Biochemist: The target is a DUF3887 domain-containing protein from Chryseobacterium: MEFLKFLEKLKISDFAGARNILAERIKVSATDDVLKTLAGSIHLDKNIEIFMTGFQITDNGNQYPMVQFKYTDDISPPKEVISVLFDENGNILGIKPMKQLN

The starting binder is a nanobody, numbered sequentially along its chain: QVQLVESGGALVQPGGSLRLSCAASGFTFSISVMRWYRQAPGKEREWVAAIAVKGDLTTYEDSVKGRFTISRDDARNTVYLQMNSLKPEDTAVYYCAAQRVPTGGGIPFSDDYEHWGQGTQVTVSS

Predicted starting complex, target first:
Amino acid sequence: MEFLKFLEKLKISDFAGARNILAERIKVSATDDVLKTLAGSIHLDKNIEIFMTGFQITDNGNQYPMVQFKYTDDISPPKEVISVLFDENGNILGIKPMKQLN
Amino acid sequence: QVQLVESGGALVQPGGSLRLSCAASGFTFSISVMRWYRQAPGKEREWVAAIAVKGDLTTYEDSVKGRFTISRDDARNTVYLQMNSLKPEDTAVYYCAAQRVPTGGGIPFSDDYEHWGQGTQVTVSS
């Protein structure tokens, strides 16, 4: 799964490798500073699992798969999720870590 | 208050060149990713090119690679699209778009926080 490969690249600070996994049109948003901030905002040393799947309809009317991940040791419902959007080829179009309200 | 104004669209013959400009105001240009999109009659809008906040990374849709060049001038709050070797299939309304990089530790979805201009018409015909 491309997202697990992406996280493995972040773990070793291979930001160029992580960026290469992203869809072409969003690579420009994934500077080294952005990737460092993302790495600091998530728990790279924890296991994740799929919490929810769906589709996002974009402004141009296309539907793209969206997967939400949770940490396996989080509660139910989870306090933290990571939402990932994929293109039609399975490339990553966006990554949004989110914290739920208490 | 956010404004993006595209210009430079024209009627050109196949093989010709055009340079599009997009003047930006009402937001912090220097921390925004800039993209060009195009929409041909009867088709969905498609991504064409993107440029990073520092201008040190550019990416292109496959059909325009080697022919189009995106660039930015932060002093003038302007993004450009140099289009060479134009073909009839490049005929479209061209839109620039601006996207702020979020502070929340994510990589924004391509549609998140994107602001659009009104477009400029490019027509490639003999």
């Amino acid at each position: 799964m491309e997202f697990l490969k992406f996280l493995e690249k972040l773990k070793i600070s291979d930001f160029a490798g992580a960026r290469n996994i992203l869809a072409e049109r969003i690579k420009v948003s994934a500077t080294d500073d952005v990737l460092k901030t993302l790495a600091g905002s998530i728990h790279l040393d924890k296991n994740i699992e799929i919490f929810m799947t769906g589709f996002q309809i974009t402004d141009n009317g296309n539907q793209y798969p969206m997967v939400q991940f949770k940490y396996t040791d989080d509660i139910s419902p989870p306090k933290e999720v990571i939402s990932v959007l994929f293109d039609e080829n399975g490339n990553i179009l966006g990554i949004k870590p989110m914290k739920q309200l208490n | 208050q956010v404004q993006l104004v595209e210009s430079g669209g024209a009627l050109v013959q196949p093989g010709g060149s055009l340079r599009l400009s997009c003047a930006a105001s009402g937001f912090t240009f220097s921390i925004s990713v800039m993209r060009w999109y195009r929409q041909a009659p009867g088709k969905e809008r498609e991504w064409v090119a993107a440029i990073a906040v520092k201008g040190d990374l550019t990416t292109y849709e496959d059909s325009v690679k080697g022919r189009f060049t995106i660039s930015r001038d932060d002093a003038r709050n302007t993004v450009y699209l140099q289009m060479n070797s134009l073909k009839p299939e490049d005929t479209a309304v061209y839109y620039c778009a601006a996207q702020r990089v979020p502070t929340g530790g994510g990589i924004p979805f391509s549609d998140d926080y994107e602001h659009w201009g009104q477009g400029t018409q490019v027509t490639v015909s003999s």

Structural biologist: Every structure and binding outcome we discuss is computed rather than measured.

Biochemist: The binder's F109, in CDR3, rests on target strand residues Q56, L85 and G94. With F109Y, does binding drop?

Structural biologist: No, predicted binding holds steady, so the start remains the running best. Tyrosine keeps those contacts and adds target T58, though the binder loses its D112 salt bridge and some V33 packing.

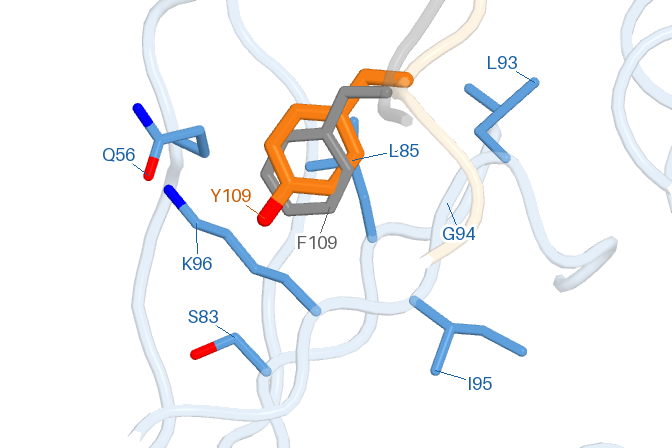
F109Y near target Q56, L85 and G94, with the old side chain gray, the new one orange and target residues blue. Throughout, dashed lines are the polar contacts of just the one model drawn; the text counts only contacts that most of the models share.

Biochemist: Next door, binder S110 touches target R25, and binder D111 touches target T58, near the like-charged D59. Does F109Y+S110D+D111E do anything to binding?

Structural biologist: Yes, it strengthens predicted binding and becomes the running best. D110 forms a salt bridge with target R25, E111 hydrogen-bonds to target T58, N62 and Y64, and Y109 lies against target T58, L85 and L93. The new polar contacts probably help, but neither acidic mutation is tried alone.

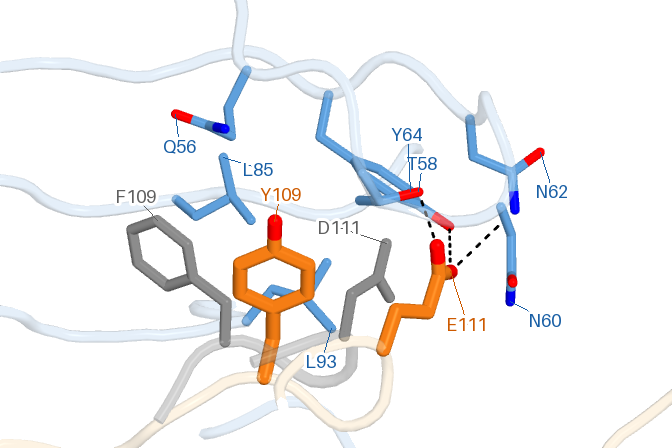
F109Y and D111E with target T58, N62, Y64 and L85.

Biochemist: How does A52S, at a CDR2 alanine touching target V28, compare with the running best?

Structural biologist: It probably matches it, by prediction, and is not kept. Serine makes the same contact, and its hydroxyl seems to add nothing.

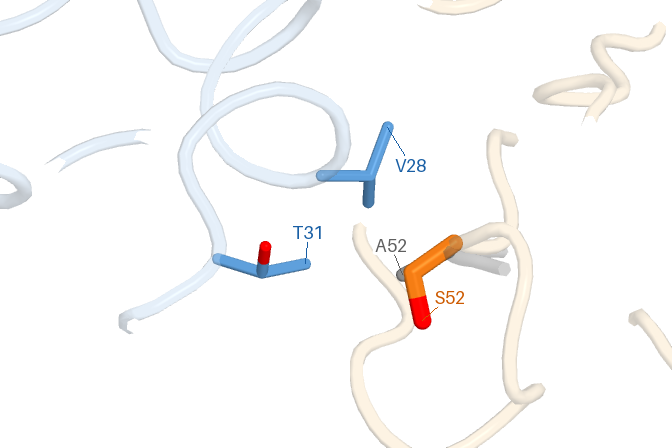
A52S beside target V28 and T31.

Biochemist: Binder A50 and L57 also meet target V28, while binder Q99 grazes target S29. Is A50V+L57I+Q99D a weaker or stronger partner?

Structural biologist: Far weaker, it appears: the prediction finds no reliable way to dock it. Branching near the backbone may crowd target V28, or the new charge may fit poorly; the causes cannot be separated.

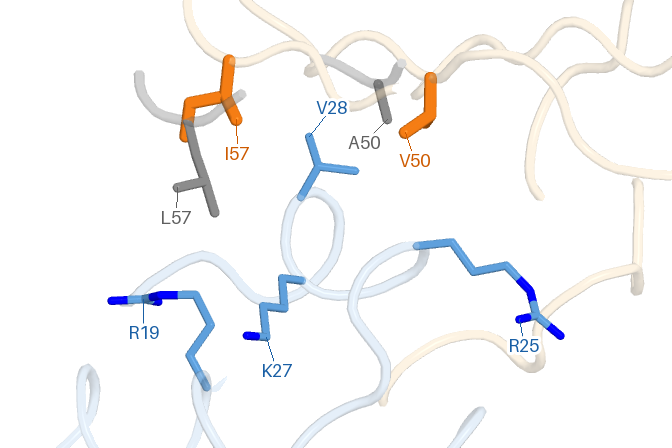
L57I and A50V near target R25, K27 and V28.

Biochemist: What would you expect from V33E+I107S+Y109F? V33 contacts target V28, I107 touches target L38 and pairs backbones with target I95, and Y109 covers target T58, L85 and L93.

Structural biologist: Expect much weaker binding, with no trustworthy modelled complex. Exchanging the aromatics was neutral earlier, so I suspect the polar replacements for the hydrophobic V33 and I107.

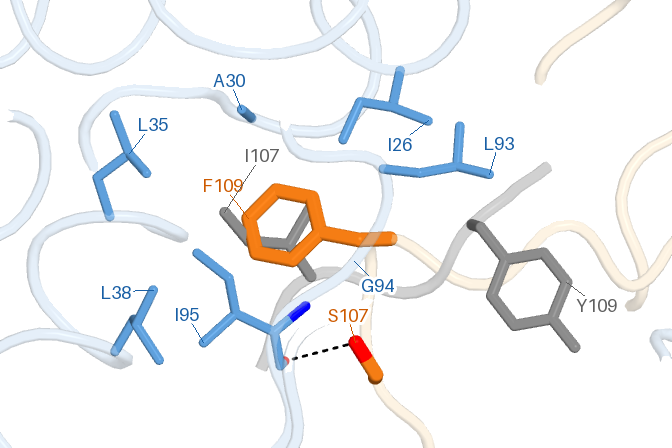
Y109F and I107S near target L38, L93 and I95.

Biochemist: The binder's own T58 just brushes target V28. Changing it along with those same CDR3 residues, how would T58M+I107T+Y109L fare?

Structural biologist: Likely far worse than the running best; its predicted placement is uncertain. Threonine keeps isoleucine's branching but is smaller and polar, and leucine lacks a flat ring. Either could spoil packing, and methionine may contribute too.

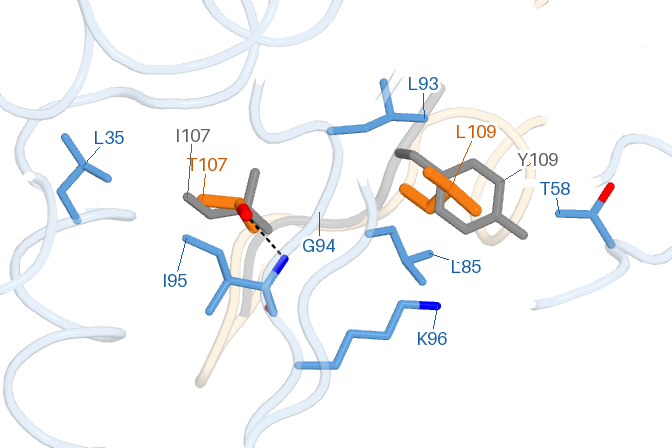
I107T and Y109L near target L35, L85 and I95.

Biochemist: Binder D112 forms a salt bridge with target K96. Judge D112E: does binding drop?

Structural biologist: No, predicted binding climbs, making this the running best. The bridge persists, while binder Q99 gains a hydrogen bond to target S29 and binder I107 reaches target A30. The longer acid may let the loop settle while still holding the lysine.

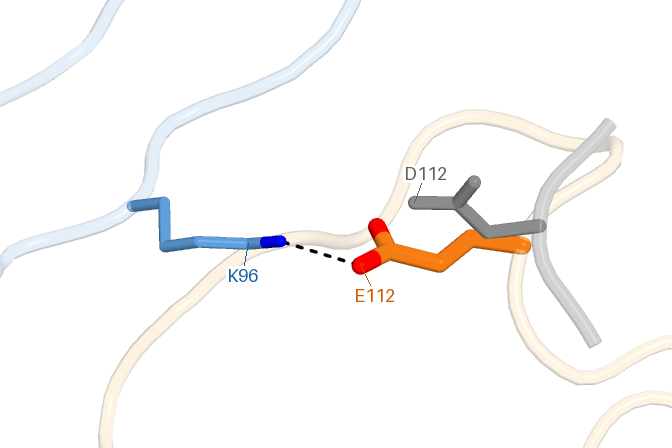
D112E with target K96.

Biochemist: Binder Y109 still sits on target T58, L85 and L93. Does Y109F alone do anything?

Structural biologist: Not really, it is predicted to be neutral, and tyrosine stays. Phenylalanine shifts toward target Q56, M66, S83 and G94 through K96. Binder D110 gains a backbone bond to target L93, but binder Q99 loses its hydrogen bond. These strands apparently accept either ring.

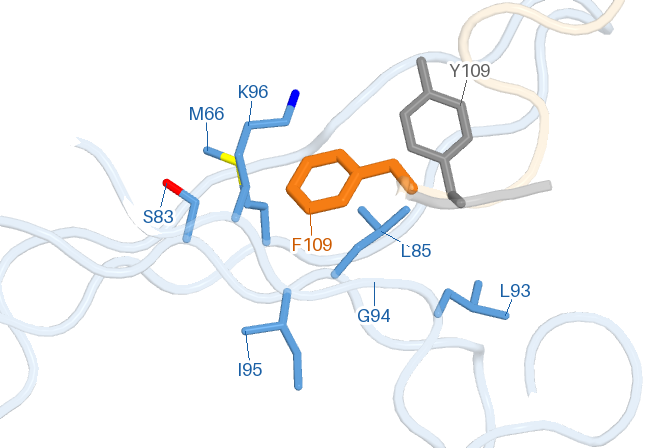
Y109F among target M66, S83, L85 and L93.

Biochemist: Binder R35, in CDR1, hydrogen-bonds to target S29 and the backbone of target R25, whose charge pairs with binder D110. Evaluate R35N+D110E.

Structural biologist: It probably falls far below the running best, as no convincing complex is predicted. Asparagine may be too short for arginine's bonds, although the lengthened acid could also contribute.

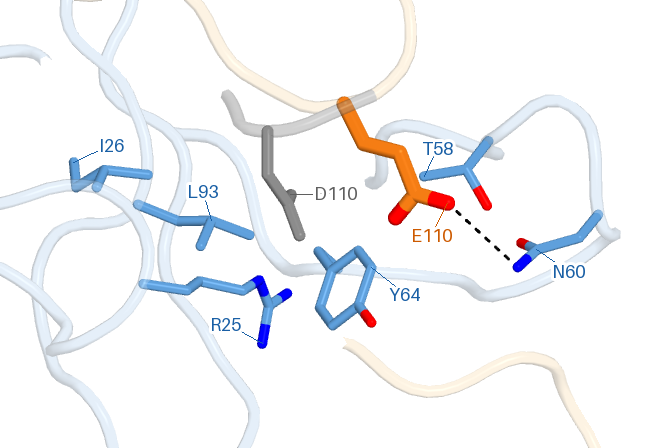
D110E near target R25, I26 and L93.

Biochemist: Is A50W, replacing the alanine against target V28, a weaker or stronger partner?

Structural biologist: Much weaker in the prediction, with no dependable binding arrangement. Tryptophan probably cannot fit where the binder approaches the target helix so closely.

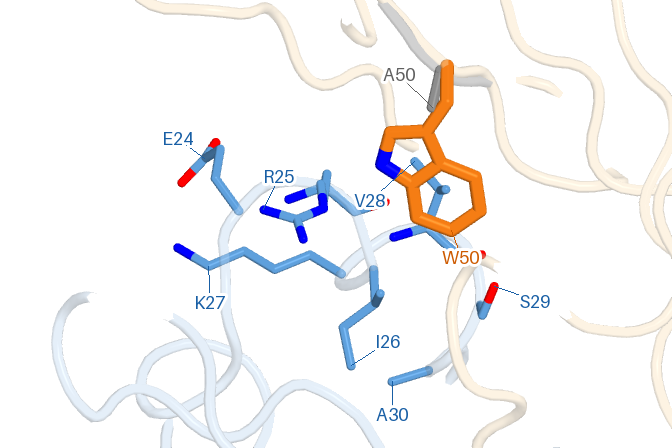
A50W overlaid on the earlier design's pose, near target R25, K27 and V28.

Biochemist: Binder V33 and T59 touch target V28, T59 also bonds to the target's E24 backbone, and binder T103 skims target T37. What would you expect from V33I+T59Q+T103V?

Structural biologist: Expect weaker binding, likely. I33 moves to target S29, Q59 bonds to the target backbone at E24 and V28, and V103 stays peripheral. However, binder R35 loses its backbone bond, and framework W47 leaves target E24 and R25. The larger side chains may push their neighbors away.

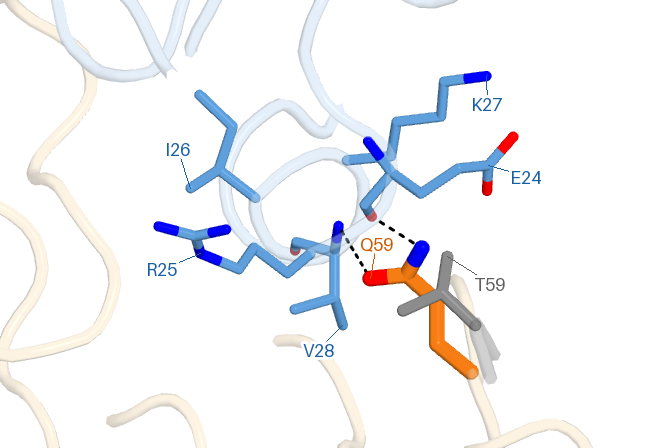
T59Q with target E24, K27 and V28.

Biochemist: How would T59S+D110W+E111Y fare? T59 holds the target's E24 backbone, D110 pairs with target R25, and E111 hydrogen-bonds to target T58.

Structural biologist: Likely worse than the running best, as modelled. Serine keeps the backbone bond, W110 spreads over target R25, I26, Y64 and L93, and Y111 meets target T58, Y64 and L85. The added packing seemingly cannot repay the lost salt bridge and side-chain hydrogen bond.

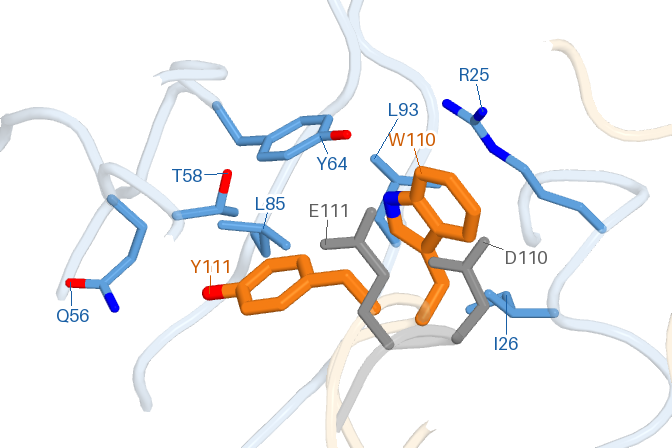
E111Y and D110W among target R25, T58, Y64 and L93.

Biochemist: R35N+E111S replaces the binder's hydrogen-bond partners for target R25, S29 and T58. Does binding drop?

Structural biologist: Yes, predicted binding drops sharply. N35 makes no lasting contact, and S111 touches target T58 and D59 without hydrogen bonding. Both side chains look too short, though their shares of the loss are unresolved.

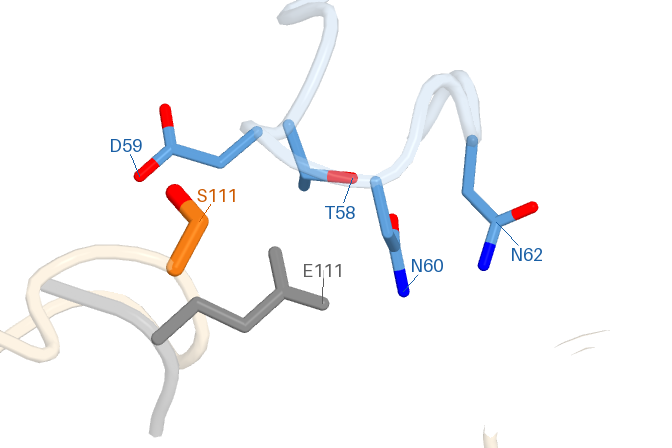
E111S near target T58, D59 and N60.

Biochemist: Binder V53, in CDR2, has no consistent contact with the target. Does V53P do anything at all?

Structural biologist: Yes, it strengthens predicted binding and joins the running best. Proline only grazes target V28 and T31; binder V33 regains target S29, and binder T59 loses some packing. These contacts hardly explain the gain, but proline may stiffen the loop in a useful shape.

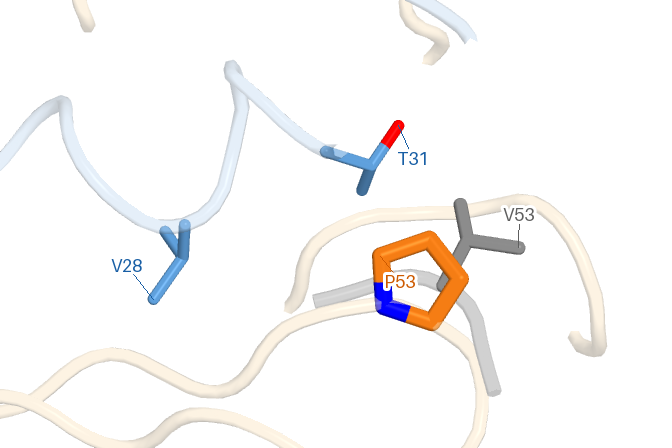
V53P beside target V28 and T31.

Biochemist: Evaluate E112D, which shortens the binder's salt-bridge partner for target K96.

Structural biologist: It probably underperforms the running best. The modelled aspartate no longer holds the target. It made that bridge in some earlier candidates, so glutamate's reach seems to make the pairing more dependable.

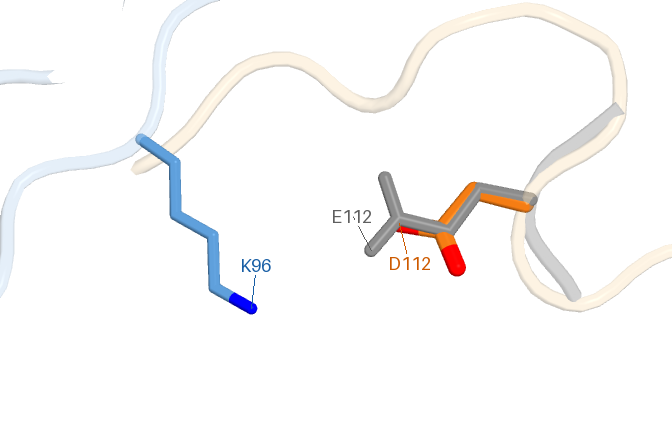
E112D with target K96.

Biochemist: Is Q99Y+I107S+D110S weaker or stronger? Q99 bonds to target S29, I107 nestles among target F6, L22, A30 and L38, and D110 pairs with target R25.

Structural biologist: Far weaker, it appears, with no credible complex predicted. Every candidate making position 107 polar fares badly, suggesting a hydrophobic anchor, but each carries other mutations. Here a salt-bridging acid also goes and a bulky ring arrives.

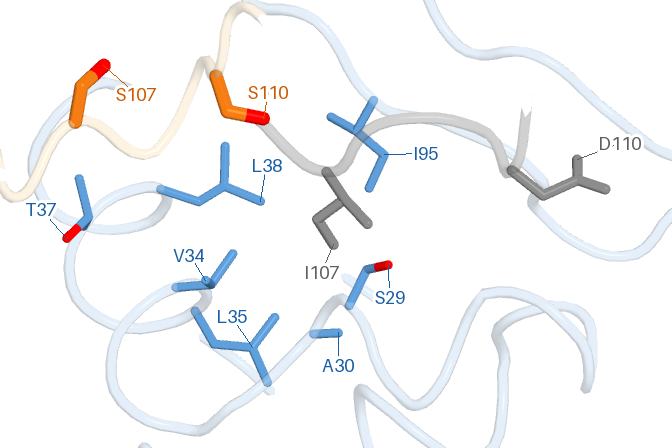
I107S and D110S overlaid on the earlier design's pose, with target A30, L38 and I95.

Biochemist: Binder L57 leans on target K27 and V28. What would you expect from L57V?

Structural biologist: Expect weaker binding, likely. Valine keeps target V28 but loses K27, suggesting that leucine's length is needed to cover this stretch of helix.

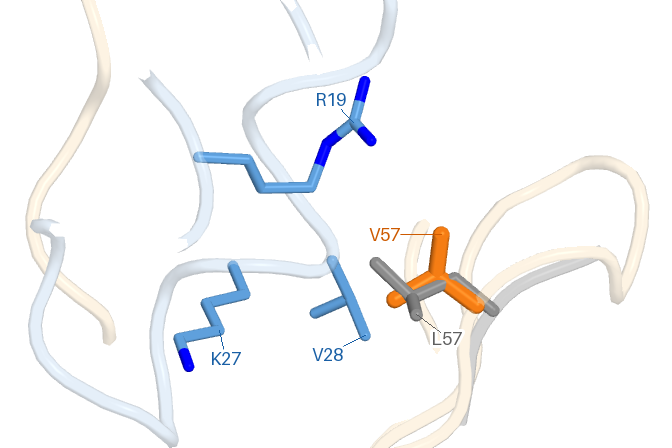
L57V near target R19, K27 and V28.

Biochemist: The backbone of binder G105 hydrogen-bonds to target S41, while binder E114 has no stable contact. How would G105P+E114Q fare?

Structural biologist: Likely better, by prediction, and it becomes the running best. Proline trades the hydrogen bond for packing against target S41 and P97, and may steady CDR3. Q114 still makes no regular contact, but removing its charge could matter, so neither mutation gets sole credit.

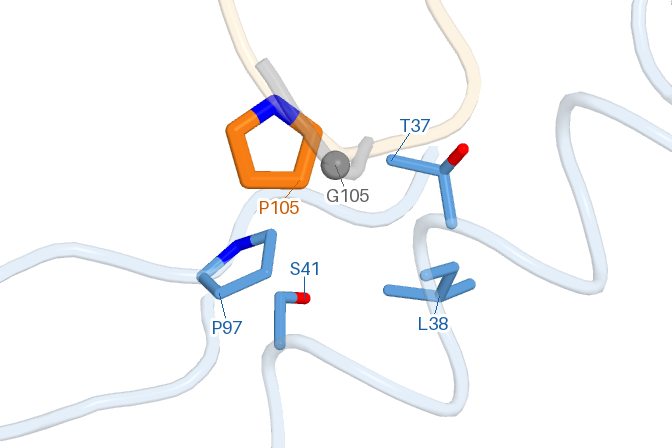
G105P with target L38, S41 and P97.

Biochemist: Binder R35 still bonds to target S29 and the R25 backbone. With R35S, does binding drop?

Structural biologist: Yes, steeply in the prediction. Serine loses hold of the target, binder T59 loses its backbone bond, and binder P108 leaves target S29. This lone mutation suggests that arginine's long reach and hydrogen bonds help seat the surrounding interface.

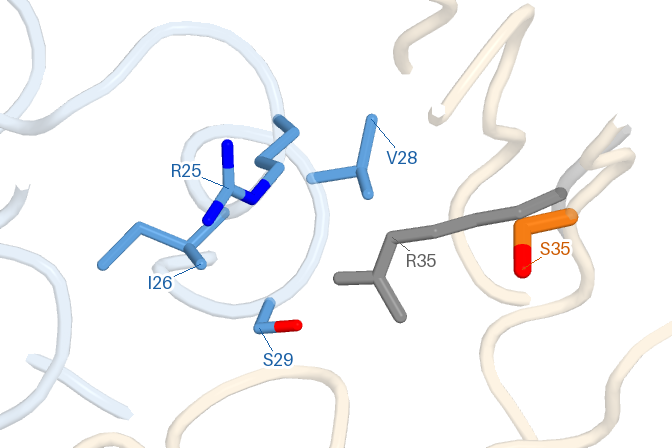
R35S near target R25, V28 and S29.

Biochemist: Which candidate is best overall?

Structural biologist: The one carrying V53P+G105P+F109Y+S110D+D111E+D112E+E114Q, predicted to bind far better than the start, with a confidently modelled interface: QVQLVESGGALVQPGGSLRLSCAASGFTFSISVMRWYRQAPGKEREWVAAIAPKGDLTTYEDSVKGRFTISRDDARNTVYLQMNSLKPEDTAVYYCAAQRVPTGPGIPYDEEYQHWGQGTQVTVSS

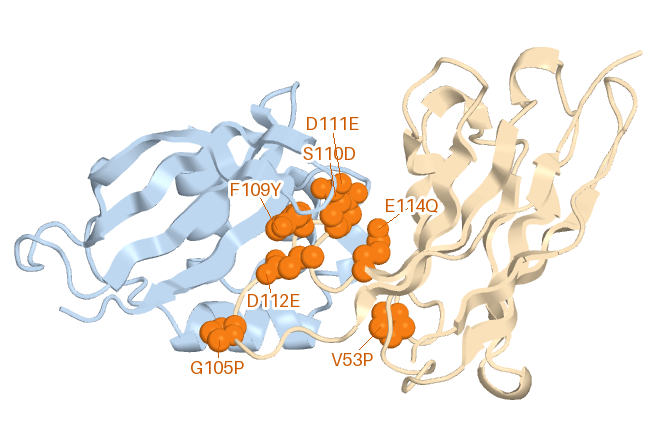
The final complex, with the target pale blue, the binder pale orange and side chains that differ from the start as orange spheres.

Biochemist: So what does this target want from a binder?

Structural biologist: Along target E24 to S29, the predictions favor arginine at binder position 35 for hydrogen bonding, small residues at 50 and 52, proline at 53 and leucine at 57, with binder V33, W47, T59 and Q99 completing the patch.

In CDR3, they favor keeping I107 among the target's hydrophobic side chains, and tyrosine or phenylalanine at 109 against its strands. Acids suit the next positions: aspartate at 110 for target R25, glutamate at 111 for the polar residues around target T58, and glutamate at 112 for target K96. Proline at 105 is favored together with glutamine at 114.

They argue against shortening binder residues 35, 57 or 112, or putting bulk at 50. Less certainly, since those mutations come in groups, they also disfavor a polar residue at 107 and aromatics at 110 and 111, even where the rings touch more of the target.